The target is a TRAM domain-containing protein from Archaea.

Target sequence: MGDQTEKTGRFLVTHAEDDSAVLKDVDDSQVHTLAENPGVEAGDVLDATVRAVPPMGVSWSVVAVDERRSLRVERSEEPPTARERDLAATQETGEVKREERAGMGEIHVISVPDERTDEAVDDVLDDEATLVRAARMDDVVRVEVRTEPGVVAVRYLP

Starting minibinder sequence: GIPPTIDNLDEDMTPEEIKKLKSEYVKELAKLLIKIAKMGKMSPPEQAKKVMKKQMKEMDEFVKKYGGKKDLDDFYQREKELEQ

Co-folded model of the target and the binder:
């Protein structure tokens, strides 16, 4: 007798249409394709249980949702904070410093060549990895990117 | 030459060209995976081998056009393990 495989975890919704969706497990990177949409949108993060749909084994269904949040990623017009500038001053081009925020979340300070700063900001804003990192952080719903020449501050916020 | 894919990037591609190629790849992969899932959702047992053969053909054509052989091999292996 076949076993119905279930998996409880945290999933980032990477693609969604009216009748389908694609989820990515944020811990093991497995892709779970849904042949129906349980009401999610791209950028949502689900703490959920999914079940493999026999017989073909190429689709999944969501059988329980414990928590759902929607991530936003935005560029800010605010410059990096004094703390973020201090962190940047301690590192060389190409380095990244990470620091937990007192109020929840994290900051990641990326040092880049001055002339590549805007490109680096665009990469952060468009990179699925940014969303995956945010999804792994409890209670984070917003990623705010602040910048000045040579510095990109990625702020993971509740 | 051969048009670039995510498996075979041209050495001279700019960061912008690479970003565009990766963006198109991600979008097209999502479409493929959804198509494959829908093909299998309503398959009666007597059609299963025919549907699987069609699914594999779709994956092969996708790899030729966009690359992603490792991603699709990983997808197939994980699904095969779950079927056991």
């Amino acid at each position: 007798m076949g076993d119905q495989t279930e998996k409880t975890g945290r999933f980032l919704v990477t693609h969604a249409e009216d009748d389908s969706a694609v989820l990515k497990d944020v811990d093991d990177s497995q892709v779970h394709t849904l042949a129906e949409n349980p009401g999610v949108e791209a950028g949502d993060v689900l703490d959920a249980t999914v079940r493999a749909v026999p017989p073909m084994g190429v689709s999944w269904s969501v059988v329980a949702v414990d928590e759902r949040r929607s991530l936003r990623v935005e560029r800010s017009e605010e410059p990096p904070t004094a703390r973020e500038r201090d962190l940047a001053a301690t590192q060389e081009t190409g380095e990244v410093k990470r620091e937990e925020r007192a109020g929840m979340g994290e900051i990641h300070v990326i040092s880049v060549p001055d002339e590549r700063t805007d490109e680096a900001v665009d990469d952060v804003l468009d990179d699925e990895a940014t969303l995956v990192r945010a999804a792994r952080m409890d209670d984070v719903v917003r990623v705010e990117v602040r910048t000045e020449p040579g510095v990109v501050a990625v702020r993971y916020l509740p | 030459g051969i048009p670039p894919t995510i498996d075979n990037l041209d050495e001279d591609m700019t960061p912008e060209e690479i970003k565009k190629l990766k963006s198109e790849y991600v979008k097209e992969l999502a479409k493929l995976l959804i198509k494959i899932a829908k093909m299998g959702k309503m398959s009666p047992p007597e059609q299963a081998k025919k549907v699987m053969k069609k699914q594999m053909k779709e994956m092969d054509e996708f790899v030729k056009k966009y690359g992603g052989k490792k991603d699709l091999d990983d997808f197939y292996q994980r699904e095969k393990e779950l079927e056991q």

All structures and effects described here are computed predictions rather than measurements, and real binding may differ.

The first mutant changes binder phenylalanine 75 to tryptophan in helix 3. Phe75 has no assignable contacts, because the starting design cannot be placed reliably on the target. The modelled interaction gets much stronger, and this mutant becomes the parent, the design on which further mutations are made. Trp75 rests on target Val31 and Val58, and its larger ring probably helps anchor the binder on these hydrophobic side chains.

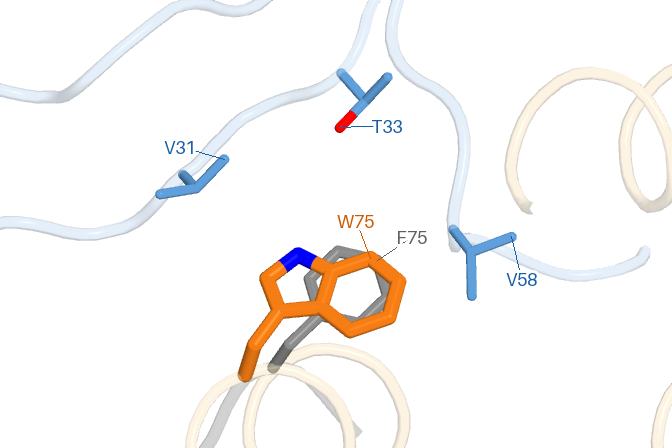
Phenylalanine 75 to tryptophan near target Val31, Thr33 and Val58, with the old side chain gray, the new one orange and target residues blue. Only one of the repeated predictions is pictured each time, with dashes for its possible hydrogen bonds; the text goes by what most predictions agree on, which may be fewer bonds.

The next mutant combines leucine 33 to lysine, isoleucine 34 to glutamate and glutamate 79 to aspartate. In helix 1, Leu33 touches target Thr33 and Ile34 touches target Ser20 and Val22, while Glu79 in helix 3 lies against target Val58 and hydrogen-bonds to Trp60. The predicted interaction is much weaker, so the parent stays. No reliable binding position remains. Charging two nonpolar contacts or shortening a hydrogen-bonding side chain could each be responsible.

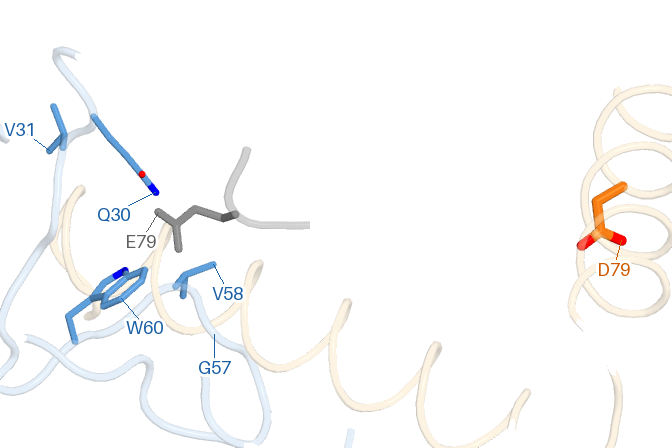
Glutamate 79 to aspartate, overlaid on the parent's pose, with target Val31, Val58 and Trp60.

Lysine 19 to leucine, alanine 48 to lysine and tryptophan 75 to phenylalanine are tested together. Lys19 in helix 1 forms a salt bridge with target Asp126, Ala48 in helix 2 grazes target Met56, and Trp75 covers target Val31 and Val58. This combination greatly weakens the modelled interaction and is dropped. The binder has no settled placement, plausibly because it gives up both a charge pair and the larger ring, although Lys48 may contribute.

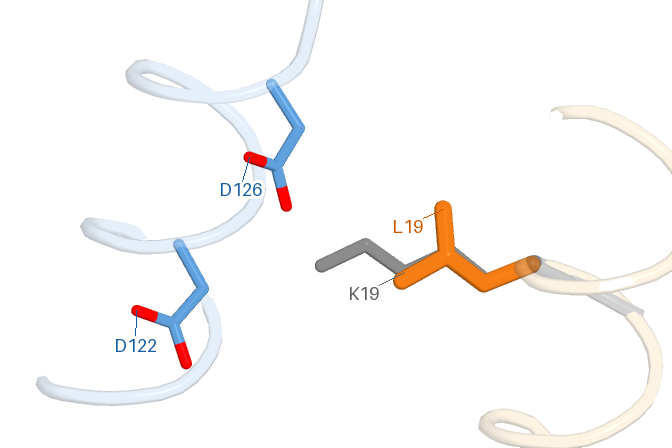
Lysine 19 to leucine, overlaid on the parent's pose, with target Asp122 and Asp126.

Valine 26 to alanine alters a helix 1 residue that makes no consistent contact with the target. The modelled interaction gets stronger, and Ala26 joins Trp75 in the parent. Alanine makes no consistent contact either, so the contacts do not explain the gain.

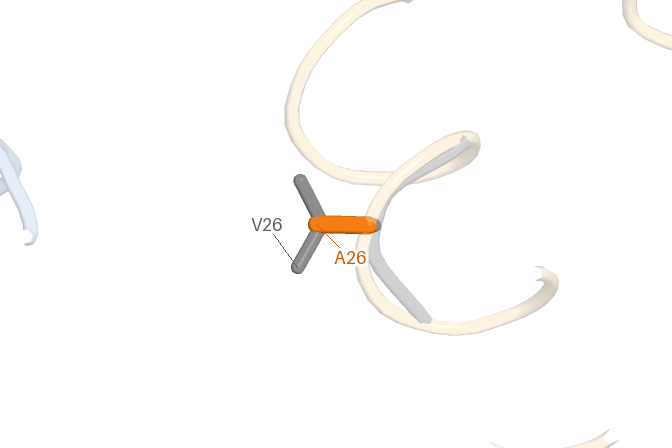
Valine 26 to alanine, with no target residue close enough to draw.

Another mutant pairs leucine 33 to arginine with tryptophan 75 to phenylalanine. In the current parent, Leu33 sits on target Thr33 and Trp75 on target Val58. A much weaker interaction is predicted, and neither mutation is kept. The mutant cannot be positioned with confidence. Both mutations alter nonpolar packing, and this pairing does not separate their effects.

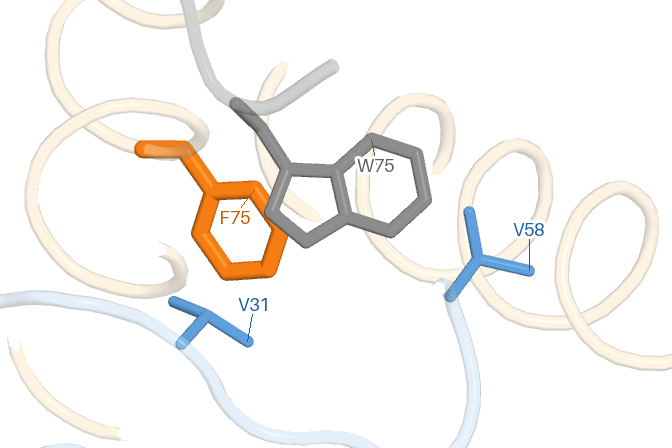
Tryptophan 75 to phenylalanine, overlaid on the parent's pose, with target Val31 and Val58.

Proline 45 to methionine and methionine 52 to leucine, both in helix 2, accompany glutamate 83 to histidine in helix 3. The original residues touch one target loop, at Pro55, Met56 and Gly57 respectively. The modelled interaction becomes far weaker, leaving the parent in place. No dependable arrangement of the complex emerges. The fit around this loop may be sensitive to side-chain shape, but no single mutation can be blamed.

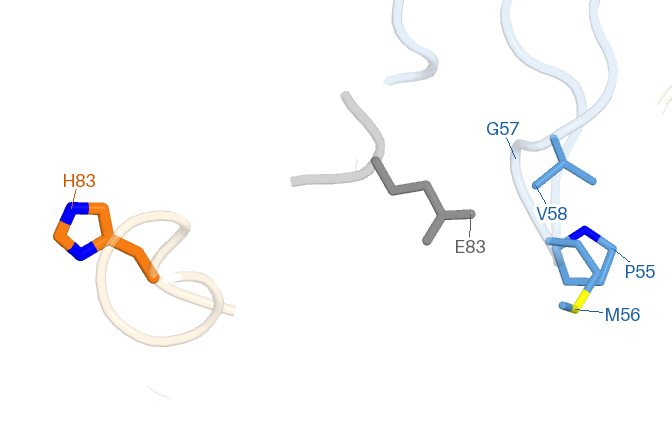
Glutamate 83 to histidine, overlaid on the parent's pose, with target Pro55, Met56, Gly57 and Val58.

Leucine 33 to arginine is next made alone, replacing the side chain that lies against target Thr33. The predicted interaction weakens sharply, and the parent is retained. The binder again lacks a reliable position. In this parent's surroundings, a long, charged side chain seems hard to accommodate in place of leucine.

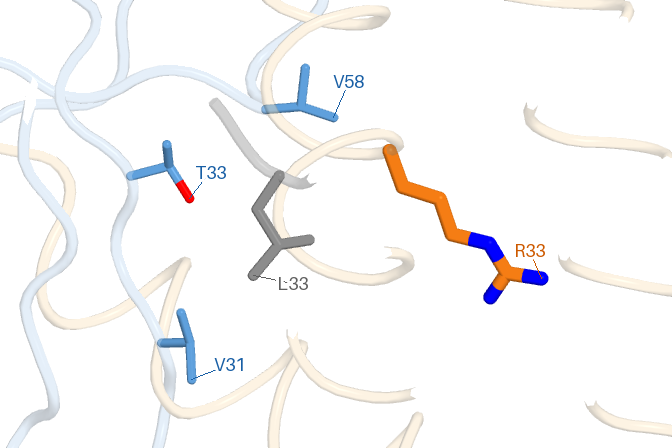
Leucine 33 to arginine, overlaid on the parent's pose, with target Val31, Thr33 and Val58.

Proline 44 to serine changes a binder loop residue with no persistent target contact. The modelled interaction is essentially unchanged, and the parent keeps Pro44. Ser44 brushes target Pro55, a contact probably too marginal to matter.

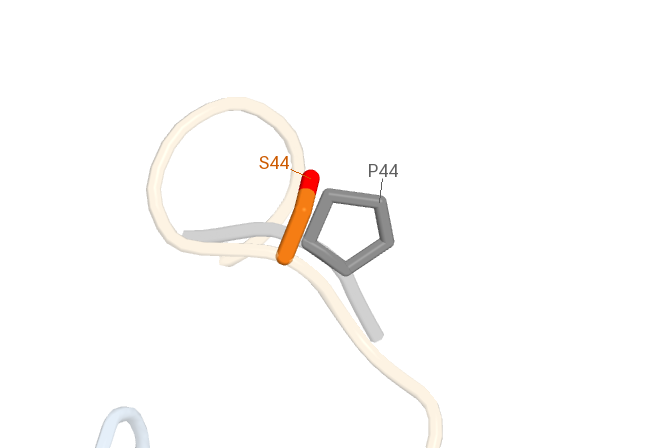
Proline 44 to serine, with no target residue near enough to show.

A single mutation, lysine 19 to leucine, replaces a residue that forms salt bridges with target Asp123 and Asp126 in the current parent. The computed interaction gets much weaker, so Lys19 stays. The mutant finds no well-defined place on the target. Leucine cannot pair with carboxylates, which suggests that a positive charge facing this acidic patch helps hold the binder in position.

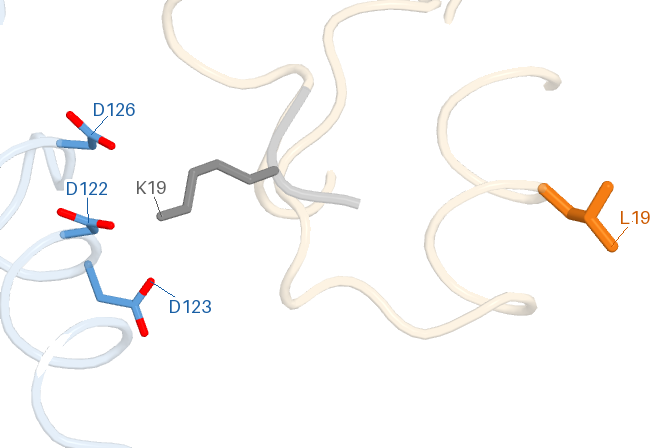
Lysine 19 to leucine, overlaid on the parent's pose, with target Asp122, Asp123 and Asp126.

Tryptophan 75 to phenylalanine, on its own, changes the ring resting on target Val58. The result is a far weaker modelled interaction, and the parent stands. Phe75 still touches Val58, and binder Pro15 gains a contact with target Glu119. However, binder Lys19 loses its salt bridge to target Asp123, Leu33 its packing on target Thr33, and Glu79 its hydrogen bond to target Trp60. Phenylalanine, which is smaller and has no polar group, may seat the binder differently and so disturb distant contacts.

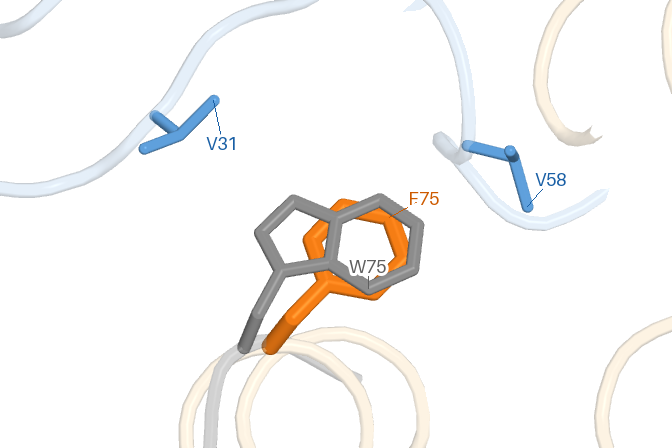
Tryptophan 75 to phenylalanine beside target Val31 and Val58.

The next mutant carries isoleucine 34 to glutamine, alanine 37 to asparagine and glutamate 83 to threonine. Ile34 contacts target Ser20 and Val22, Ala37 in helix 1 fits against target Thr33 and Ser59, and Glu83 meets target Gly57. The interaction is predicted to be much weaker, and the set is discarded. The binder's placement becomes uncertain. Polar amides may suit the close packing of helix 1 poorly, though an effect of Thr83 cannot be excluded.

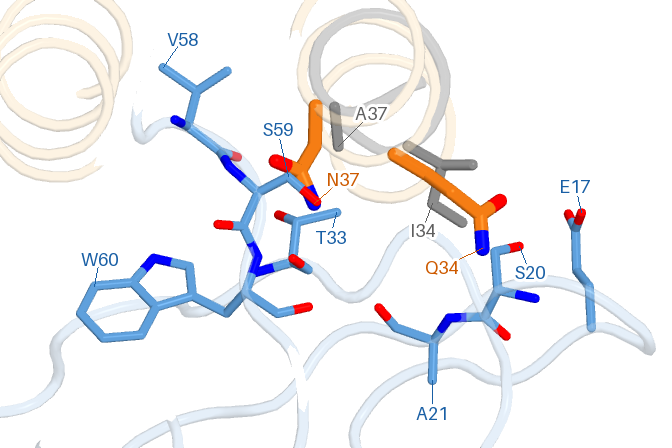
Isoleucine 34 to glutamine and alanine 37 to asparagine, overlaid on the parent's pose, with target Ser20, Thr33 and Ser59.

Leucine 33 to arginine is now combined with glutamine 55 to isoleucine and glutamate 79 to leucine. Leu33 lies on target Thr33, Gln55 in helix 2 skims target Met56 and Val58, and Glu79 touches target Val58 and hydrogen-bonds to Trp60. The modelled interaction strengthens, and all three mutations enter the parent. The binder shifts, with Arg33 lying across target Val31 and Thr33, Ile55 against target Met56, and Leu79 lightly touching target Met56 and Val58. Binder Arg78 gains a hydrogen bond to the Met56 backbone, and binder Leu82 leaves target Thr5 and Trp60 for Met56. Because Arg33 alone was strongly disfavored, one or both hydrophobic substitutions probably permit a pose that accommodates it.

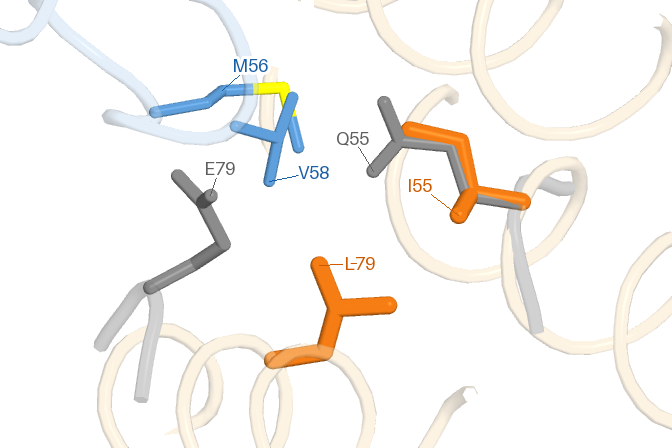
Glutamate 79 to leucine and glutamine 55 to isoleucine near target Met56 and Val58, with the old binder overlaid on the new pose.

Lysine 38 to leucine in helix 1 comes with aspartate 74 to tyrosine and arginine 78 to methionine in helix 3. Lys38 forms a salt bridge with target Asp19, Asp74 just reaches target Gln30, and Arg78 pairs with target Asp3 while hydrogen-bonding to the Met56 backbone. The modelled interaction gets weaker, and the parent is unchanged. Leu38 contacts target Ala35, Tyr74 grazes target Gln30 and Trp60, and Met78 rests on target Gly57 and Val58. Binder Lys41 gains a hydrogen bond to the Ala35 backbone, while Ile55 loses target Met56. The new contacts apparently do not make up for the lost polar ones.

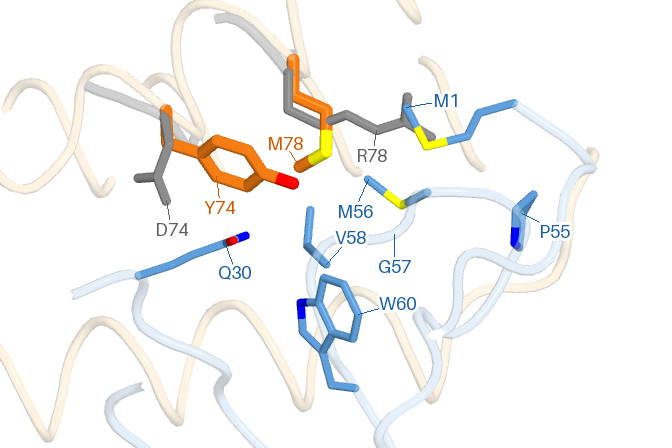
Arginine 78 to methionine and aspartate 74 to tyrosine, with target Gln30, Met56, Gly57, Val58 and Trp60.

Serine 43 to alanine and proline 44 to serine alter adjacent binder loop residues. Ser43 makes glancing contact with target Pro55, and Pro44 has no regular partner. A stronger interaction is predicted, and both mutations are carried forward. Ala43 settles against target Met56 and Ser44 brushes Pro55, while binder Val51 and Ile55 lose contact with Met56. Ser44 alone was neutral in an earlier parent, so the nonpolar contact of Ala43 is the likelier cause, though it is not tested separately.

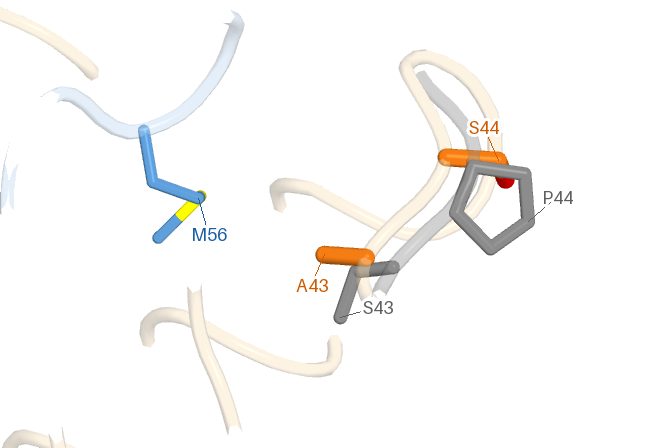
Serine 43 to alanine and proline 44 to serine beside target Met56.

A further mutant joins proline 3 to lysine, alanine 30 to valine and tryptophan 75 to tyrosine. Pro3 lies in a loop without lasting target contact, Ala30 in helix 1 touches target His15, and Trp75 sits on target Val58. The modelled interaction gets stronger, making this the new parent. Val30 and Tyr75 keep the same partners, Lys3 has no steady one, and binder Ile34 loses contact with target Glu17 and Val22. Valine may fill the space at His15 better, and tyrosine, like tryptophan, offers a ring with a polar group, but the individual contributions are unresolved.

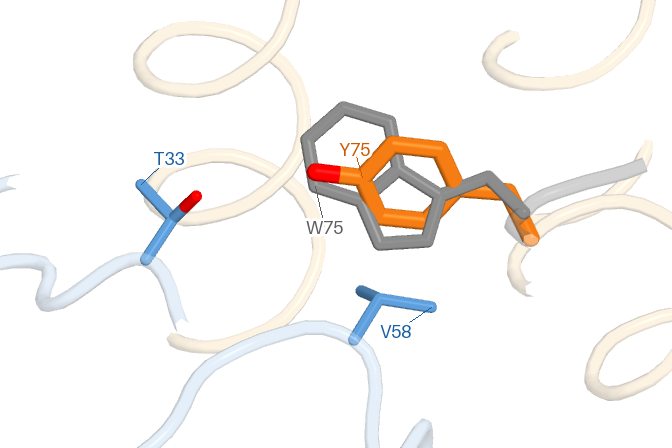
Tryptophan 75 to tyrosine beside target Thr33 and Val58.

This mutant is the best design overall, with a confidently modelled interface and a much stronger predicted interaction than the start. It differs from the start by Lys3, Ala26, Val30, Arg33, Ala43, Ser44, Ile55, Tyr75 and Leu79.

Final minibinder sequence: GIKPTIDNLDEDMTPEEIKKLKSEYAKELVKLRIKIAKMGKMASPEQAKKVMKKIMKEMDEFVKKYGGKKDLDDYYQRLKELEQ

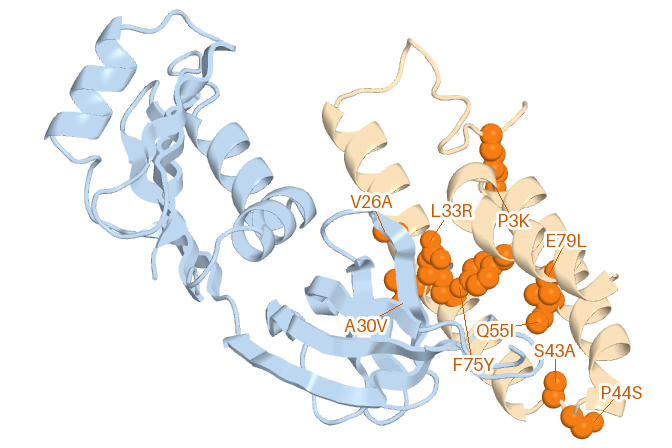
The whole final complex, with the target pale blue, the binder pale orange and side chains that differ from the start as orange spheres.

The predictions favor a binder that covers the target's Met56 and Val58 loop and the neighboring strands with nonpolar surface. Binder position 75 works with tryptophan or, in the final combination, tyrosine against Val58, which binder Ile36 also touches. Binder Ala43 and Leu82 pack against Met56, and Arg78 hydrogen-bonds to the loop's backbone. Along helix 1, the favored residues are Val30 at target His15, hydrophobic Ile34 at target Ser20, and small Ala37 at target Thr33 and Ser59. Positive charges complete the interface, with binder Lys19, Lys38 and Lys41 pairing with target Asp126, Asp19 and Glu36 respectively.

The predictions most clearly disfavor phenylalanine at binder position 75, leucine at 19, and arginine at 33 introduced alone, although that arginine is accepted alongside Ile55 and Leu79. Polar replacements at 34 and 37 and loss of the basic residues at 38 and 78 also look best avoided, but that evidence comes only from combined mutations.